The binder covers a face of the small ribosomal subunit protein bS6, from a Poribacteria bacterium, where β-strands present hydrophobic side chains ringed by charged residues and loops. The structures and binding effects described here are model predictions, and experiments might show something different.

Target sequence: MREPRQYEVMFIIKPDLGAERTNDSINQVVEYMESNGCQVKRVERWGIRRLAYEIKKGQKFREGYYVIIIFDCDPQFAEPFKRWLMLRDEVLRVLLVRSEADPTKPIKPPTVEVLDVYEEELTPPQTTASSQASSQQSEKEG

Starting binder: EEEEEEIEEIKKEIRRMVEEAAKRTSDMEEAYRSIKRRIRRRVPNMSPERFRYLLYYLMEMVLAMFPRVEEEEEEEEERRRR

This is the structural model for those sequences.
Amino acid sequence: MREPRQYEVMFIIKPDLGAERTNDSINQVVEYMESNGCQVKRVERWGIRRLAYEIKKGQKFREGYYVIIIFDCDPQFAEPFKRWLMLRDEVLRVLLVRSEADPTKPIKPPTVEVLDVYEEELTPPQTTASSQASSQQSEKEG
Amino acid sequence: EEEEEEIEEIKKEIRRMVEEAAKRTSDMEEAYRSIKRRIRRRVPNMSPERFRYLLYYLMEMVLAMFPRVEEEEEEEEERRRR
Repeated sequence: MREPRQYEVMFIIKPDLGAERTNDSINQVVEYMESNGCQVKRVERWGIRRLAYEIKKGQKFREGYYVIIIFDCDPQFAEPFKRWLMLRDEVLRVLLVRSEADPTKPIKPPTVEVLDVYEEELTPPQTTASSQASSQQSEKEG
Repeated sequence: EEEEEEIEEIKKEIRRMVEEAAKRTSDMEEAYRSIKRRIRRRVPNMSPERFRYLLYYLMEMVLAMFPRVEEEEEEEEERRRR
């Protein structure tokens, strides 16, 4: 019996399943991990985020639902788990790495993702003038 | 502050490193490990929490920029045949 090691997996789920089916998918992943001897220590849901490149899996996606799981497992299970997760129809991408993270601490997503989407889709025609007005303050340095 | 500006500069460097790696290989895990080593050398004294933040940024960039991981797994399955 090998000593368990801590891993992190970050994976992307299709963005169009809706909240209930997305949650069902995550629960099925956790159940599979636990039934194979993994100890799941944290499940972090970052939600919908934009992708730098389109992902093709039957159709094209420019967004995805990001999930991170921190867990312990037998190292011999790591590769079979990654393969099983990749085979799921709703899973677009998987990255599995060893981890030394503290699973009791929240995982803050990087700052760019949701803010960019809101700026482009929600308000660009109405608030742009306000942004332009504030730029005039830099003239004082001249 | 100075550290926040440094972090943003490092994020730009990470994006460039991931873009370069994606042109040379489809091995996402190797790219992650290689770039992680470069970040550690870049900021050897950064707090563990800020370093961890950069690592999650790296993971996200690798997942977002590598278009070929899925094709390799599918090719292995096709070669298997029944």

The binder has three helices, and helix 3 makes most of the starting contacts, with its M59 and L63 against the target's M10 and L95. Every substitution is in the binder, and each variant is built on, and compared with, the best design so far.

## Variant 1: positions 53 and 68

With Y53->F and R68->E, both in helix 3, the binder is predicted to hold the target less firmly. Phenylalanine still rests against target P110 but lacks the hydroxyl that bonded to the backbone of target T111. E68 gains a salt bridge to target R93, while binder M28 loses target L95. The new charge pair apparently cannot offset the losses, and the starting design stays.

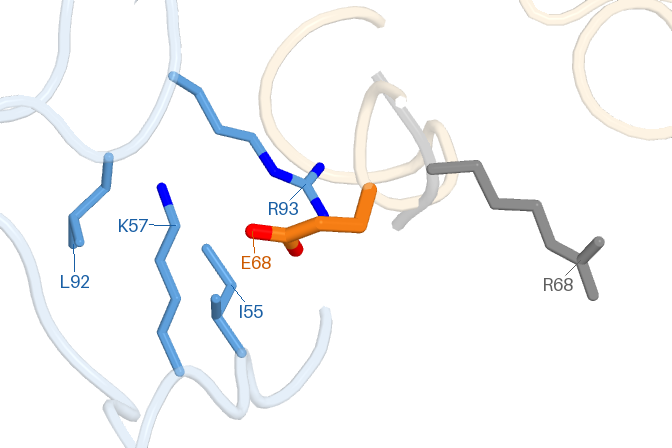
R68->E near target I55, K57, L92 and R93, with the old side chain gray, the new one orange and target residues blue. The close-ups each come from a single predicted structure, whose polar contacts are dashed; the description keeps to bonds found in a majority of the models.

## Variant 2: positions 60 and 67

It would seem that E60->V and P67->G leave predicted affinity higher. In helix 3, position 60 trades a salt bridge to target R49 and contact with Y66 for packing against target M10, W46 and V112, a greasy patch that plausibly suits valine better than a carboxylate. G67, like the proline, only grazes target R93, though removing a proline may relax the helix. Both substitutions are carried forward.

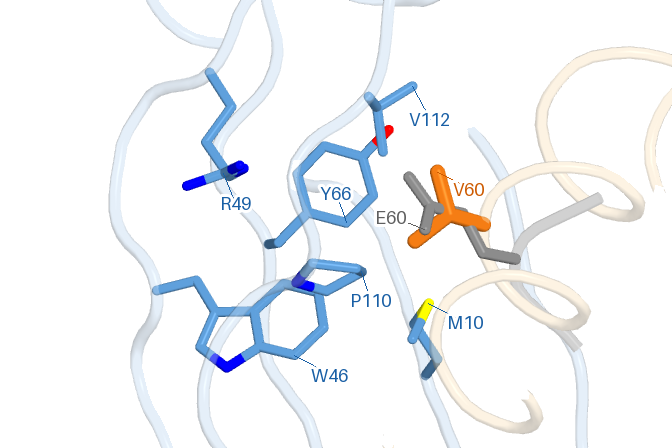
E60->V among target M10, W46, R49, Y66, P110 and V112.

## Variant 3: positions 61 and 67

The model suggests that M61->Y and G67->W leave affinity lower than before. Y61 keeps the methionine's contact with target V112, adds A52 and L115, and hydrogen bonds to the E113 backbone. W67 lies against target L92 and R93. Binder R15 loses target L115, but the contacts otherwise do little to explain the decline. Neither substitution is kept.

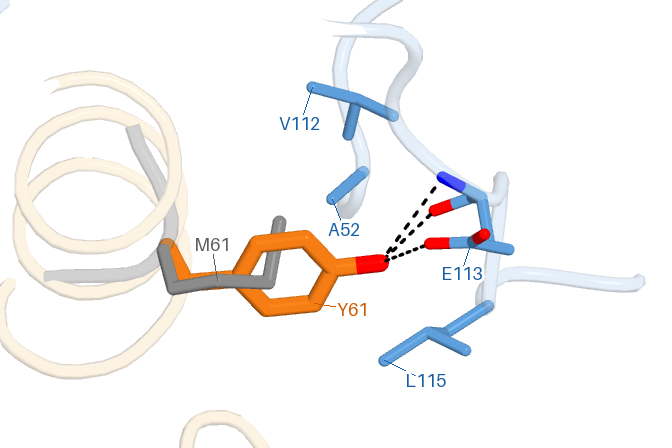
M61->Y beside target A52, V112, E113 and L115.

## Variant 4: positions 36 and 56

With K36->R and Y56->W, the modelled binder grips less firmly. R36, in helix 2, only brushes target R98 and E100. W56, in helix 3, repeats the tyrosine's hydrogen bond to target E8 and its packing against W46, I107 and P110. These contacts offer no clear cause, and the pair is dropped.

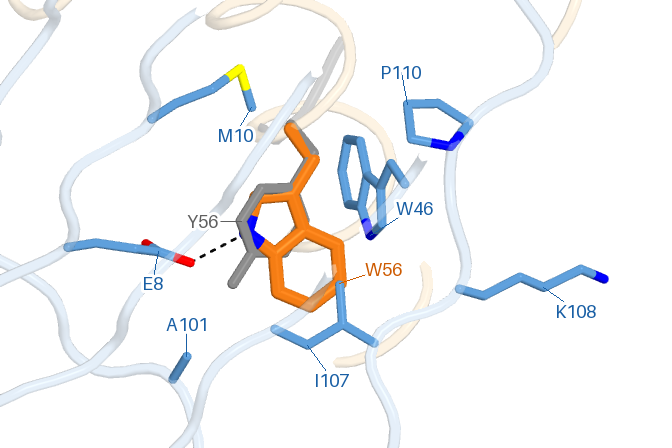
Y56->W amid target E8, M10, W46, I107 and P110.

## Variant 5: positions 15 and 49

It would seem that R15->E and E49->D leave computed affinity about where it was. Position 15, in helix 1, touches target L115 with either charge. D49 forms a salt bridge to target K105 where the glutamate had no lasting partner, but exposed charge pairs often contribute little. The best design so far stands.

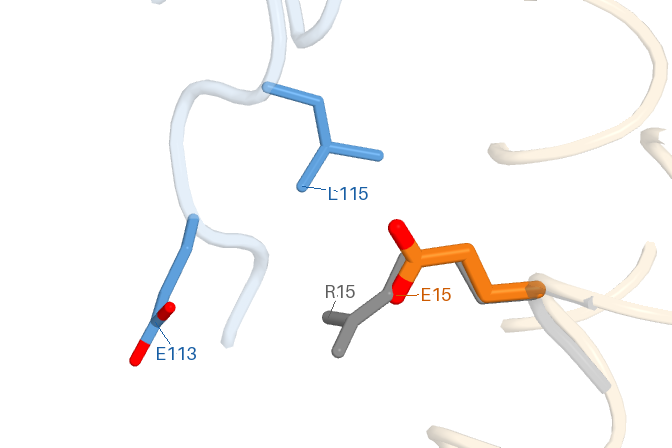
R15->E next to target E113 and L115.

## Variant 6: positions 61 and 64

The model suggests that M61->L and A64->K leave affinity far lower. L61 loses target V112. K64 extends over target L51 and A52 and bonds to the R50 backbone, while binder R15, V60 and R68 lose target L115, W46 and Y53, respectively. A long lysine replacing alanine may unseat helix 3, though the leucine could share the blame. Both are discarded.

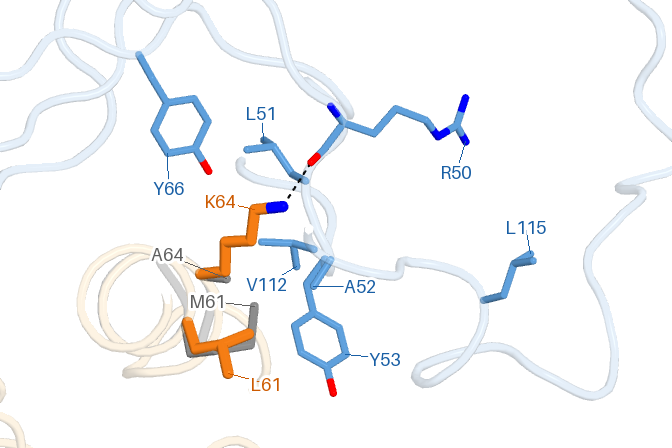
A64->K and M61->L near target R50, L51, A52, Y53 and V112.

## Variant 7: positions 65 and 69

With M65->I and V69->M, the binder is expected to hold the target more firmly. I65 leans against target Y53 as the methionine did, and position 69 has no lasting target contact before or after. A less flexible side chain at 65 may help, but the contacts do not explain the gain. Both are carried forward.

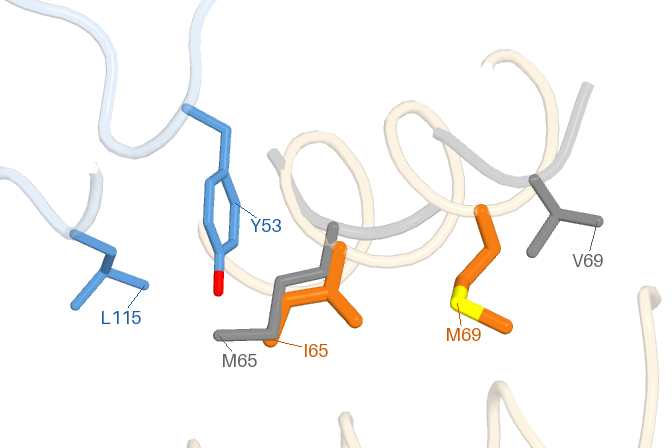
M65->I and V69->M, with target Y53 and L115.

## Variant 8: positions 29, 60 and 75

It would seem that E29->D, V60->T and E75->L leave predicted affinity lower. The shorter D29, in helix 2, loses target L95 and the salt bridge to K82, and L75 gives up a salt bridge to target K56. Threonine resembles valine in shape but is polar, and it keeps target V112 while losing M10 and W46. Any of these losses could matter, and the variant is set aside.

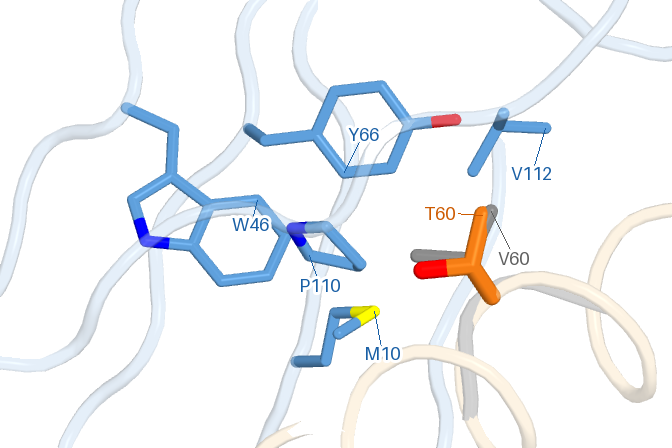
V60->T facing target M10, W46 and V112.

## Variant 9: positions 53 and 56

The model suggests that Y53->I and Y56->N reduce affinity. I53 loses target P110 and T111. N56 still touches target W46 and P110 and bonds to the K108 backbone, but gives up E8 and I107. Binder E29 and V60 also lose target K82 and W46. Smaller side chains probably cannot span this surface as the rings do, and both tyrosines stay.

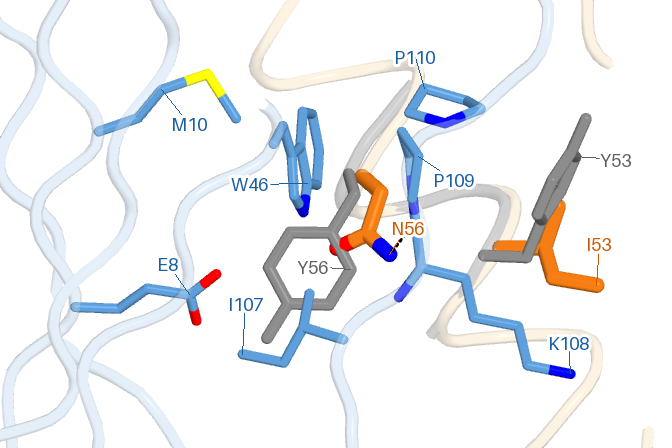
Y56->N and Y53->I near target E8, W46, I107, K108 and P110.

## Variant 10: positions 52, 59 and 71

With R52->H, M59->N and E71->K, the binder is predicted to hold the target far less firmly. H52 settles against target A101, which the arginine only skimmed. N59 bonds to target E8 but loses V97, placing a polar amide against hydrophobic M10 and L95. K71 exchanges target I55, K56 and R93 for a salt bridge to E54. The changes at 59 and 71 are both plausible causes, and nothing is kept.

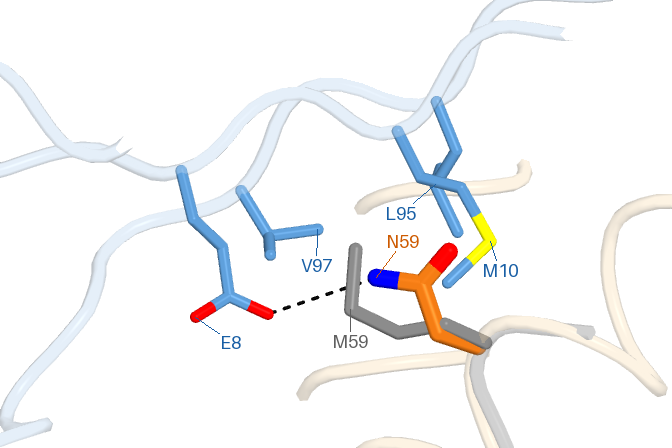
M59->N among target E8, M10, L95 and V97.

## Variant 11: positions 19, 72 and 74

It would seem that E19->K, E72->L and E74->A leave modelled affinity higher. K19, in helix 1, now grazes target E119 and E120 instead of Y53, while positions 72 and 74 remain without stable target contacts. Binder R52 gains hydrogen bonds to the backbone of target D102 and K105. Shedding negative charge may ease the approach to the target's acidic stretch, though no substitution is isolated. All three are carried forward.

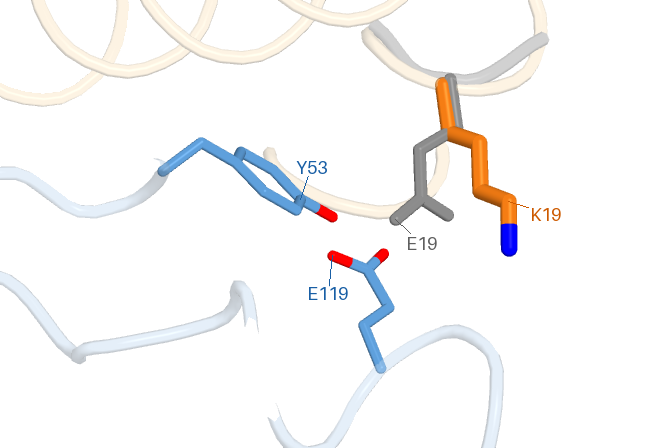
E19->K near target Y53 and E119.

## Variant 12: positions 29 and 71

The model suggests that E29->Q and E71->K leave affinity lower than before. Neutral Q29 cannot form the salt bridge to target K82, and K71 loses both the backbone bond to target K56 and the salt bridge to R93. Binder M28 and R52 also lose target L95 and K105. Acids seem to suit these positions facing basic residues, and both glutamates stay.

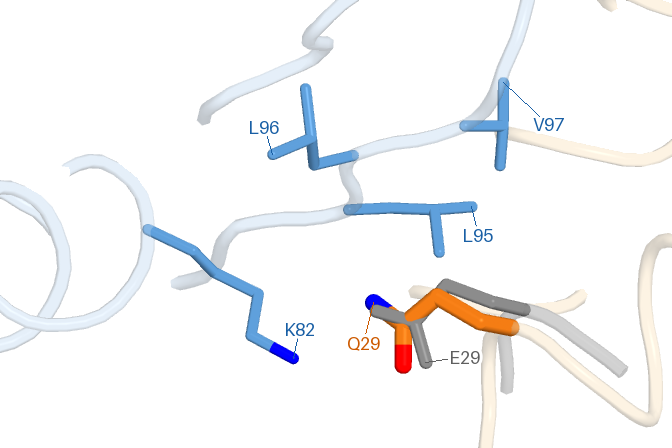
E29->Q beside target K82, L95, L96 and V97.

## Variant 13: positions 15 and 68

With R15->V and R68->K, the binder is expected to hold the target about as firmly. V15 loses the arginine's salt bridge to target E113 and hardly reaches L115. K68 keeps target Y53 and adds L122. The effects may be small or may cancel, and the best design so far is unchanged.

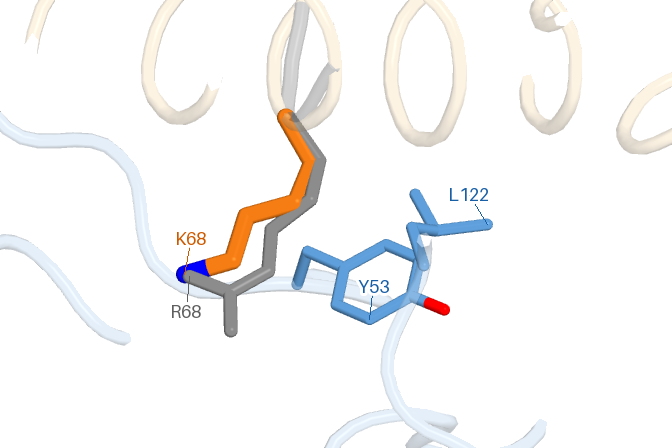
R68->K with target Y53 and L122, the old binder overlaid on the new pose.

## Variant 14: positions 11, 53 and 67

It would seem that K11->M, Y53->M and G67->A lower predicted affinity. M11, in helix 1, loses the lysine's bonds to target T111 and E113, and M53 loses target P110 and T111. A67 meets target R93, but the binder shifts, and its R15, M28 and K36 lose their partners. Releasing the target's T111 loop may cause that movement. The variant is dropped.

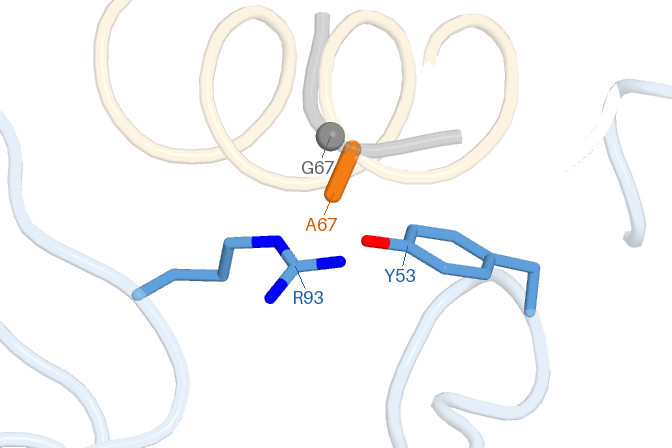
G67->A near target Y53 and R93.

## Variant 15: positions 53 and 60

The model suggests that Y53->I and V60->Y weaken binding. I53 again loses target P110 and T111. Y60 reaches target Y66, P110 and the R50 backbone and keeps V112, but leaves M10 and W46. The ring may fit this patch poorly, although the change at 53 could account for the result alone. Neither is kept.

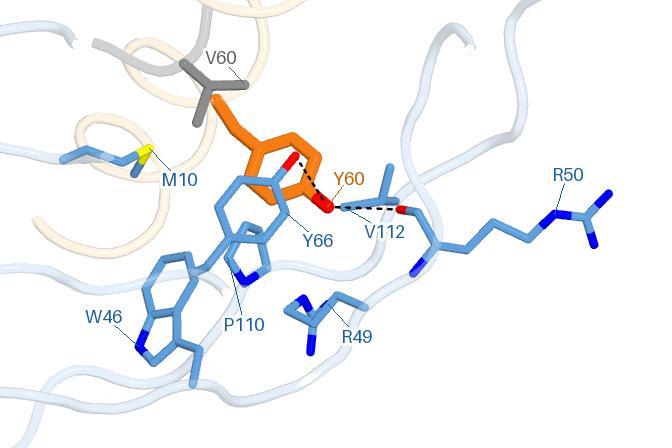
V60->Y among target M10, W46, R50, Y66, P110 and V112.

## Variant 16: positions 53 and 60

With Y53->K and V60->M, the modelled binder holds the target less firmly. M60 keeps all the valine's partners and adds target Y66 and P110. K53 touches target P110 but lacks the T111 hydrogen bond, which makes it the likelier cause. Both are set aside.

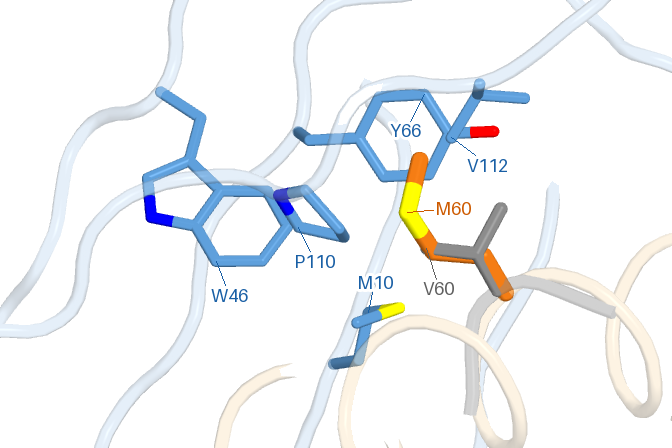
V60->M against target M10, W46, Y66, P110 and V112.

## Variant 17: positions 53 and 68

It would seem that Y53->V and R68->M leave computed affinity lower. V53 scarcely reaches target P110 and cannot bond to T111, whereas M68 preserves the arginine's contact with target Y53. Suspicion again falls on removing the binder's tyrosine, and the pair is discarded.

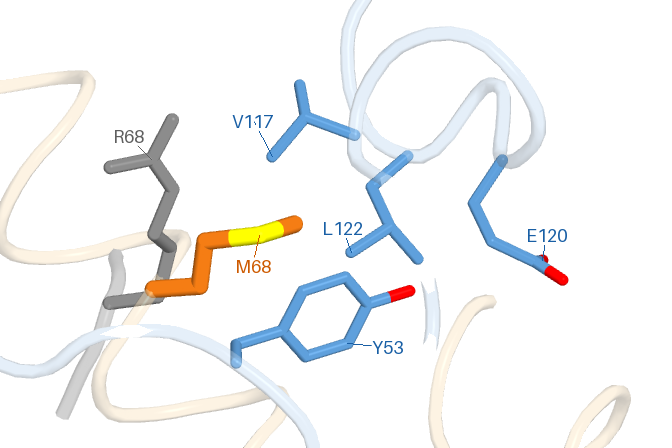
R68->M near target Y53, V117, E120 and L122.

## Variant 18: positions 20, 26 and 68

The model suggests that E20->A, S26->T and R68->K leave affinity about where it was. Position 20, in helix 1, and position 26, in the following loop, have no lasting target contact in either form. K68 again adds target L122, to no evident benefit. None is adopted.

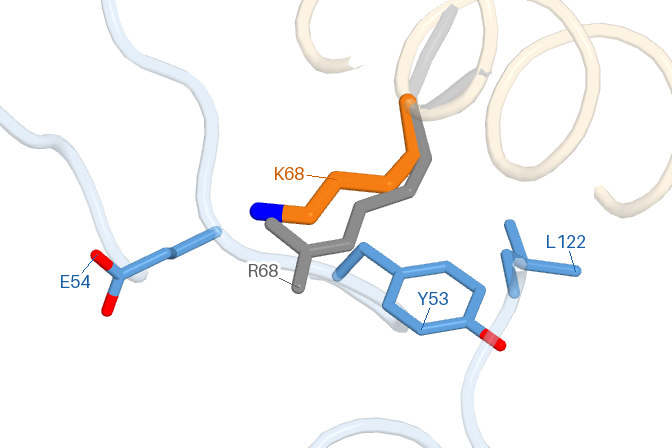
R68->K with target Y53, E54 and L122, the old binder superimposed on the new pose.

## Variant 19: positions 52 and 68

With R52->Y and R68->K, the binder is predicted to hold the target about as firmly. Y52 replaces the arginine's backbone bonds to target D102 and K105 with one to E100 and rests against A101, apparently an even trade. K68 touches target Y53 and L122 as before. The best design so far stands.

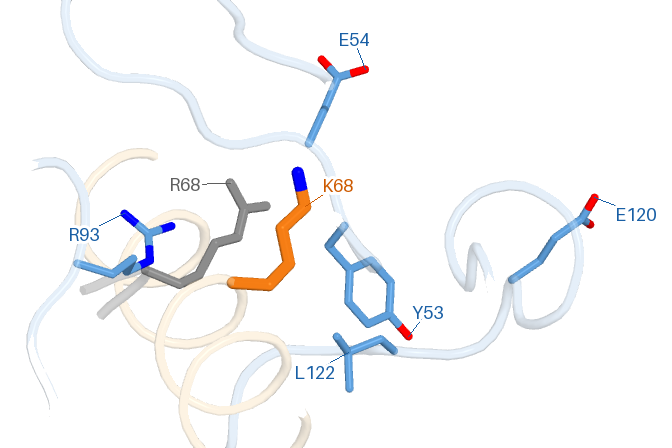
R68->K near target Y53, E54, R93, E120 and L122.

## What the predictions favor

The best design overall is variant 11, carrying E19->K, E60->V, M65->I, P67->G, V69->M, E72->L and E74->A. It is predicted to bind far better than the starting design, with a confidently modelled interface.

Final binder: EEEEEEIEEIKKEIRRMVKEAAKRTSDMEEAYRSIKRRIRRRVPNMSPERFRYLLYYLMVMVLAIFGRMEELEAEEEERRRR

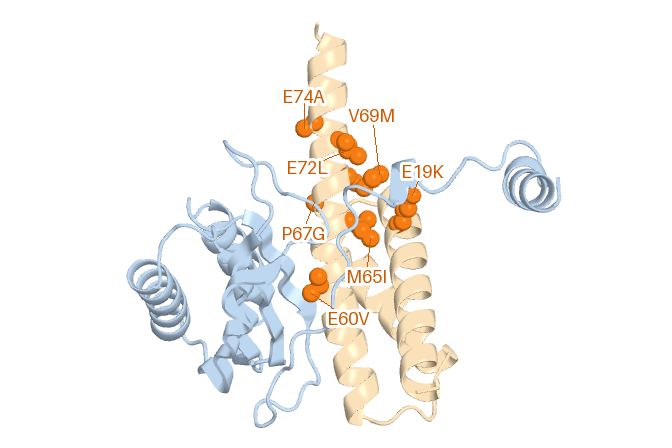
The final complex, with the target pale blue, the binder pale orange and side chains that differ from the start as orange spheres.

The predictions favor a hydrophobic center on helix 3. Binder M59, V60, V62 and L63 together cover target M10, I12, W46, L95 and V97, supported by M28 and Y32 from helix 2. Binder Y56 and Y53 combine ring packing with hydrogen bonds, to target E8 and the T111 backbone respectively. Every variant replacing either tyrosine fares worse, though always alongside other substitutions.

Around that center, the predictions favor acids at binder positions 29 and 71, facing target K82 and R93, lysine at 11 near target E113, and a hydrophobic residue at 65 against target Y53. Binder positions 15 and 52 look more tolerant, and 68 accepts arginine or lysine. The predictions argue against polar residues at 59 or 60, losing either tyrosine, and bulkier side chains at 64 or 67, even when they add contacts.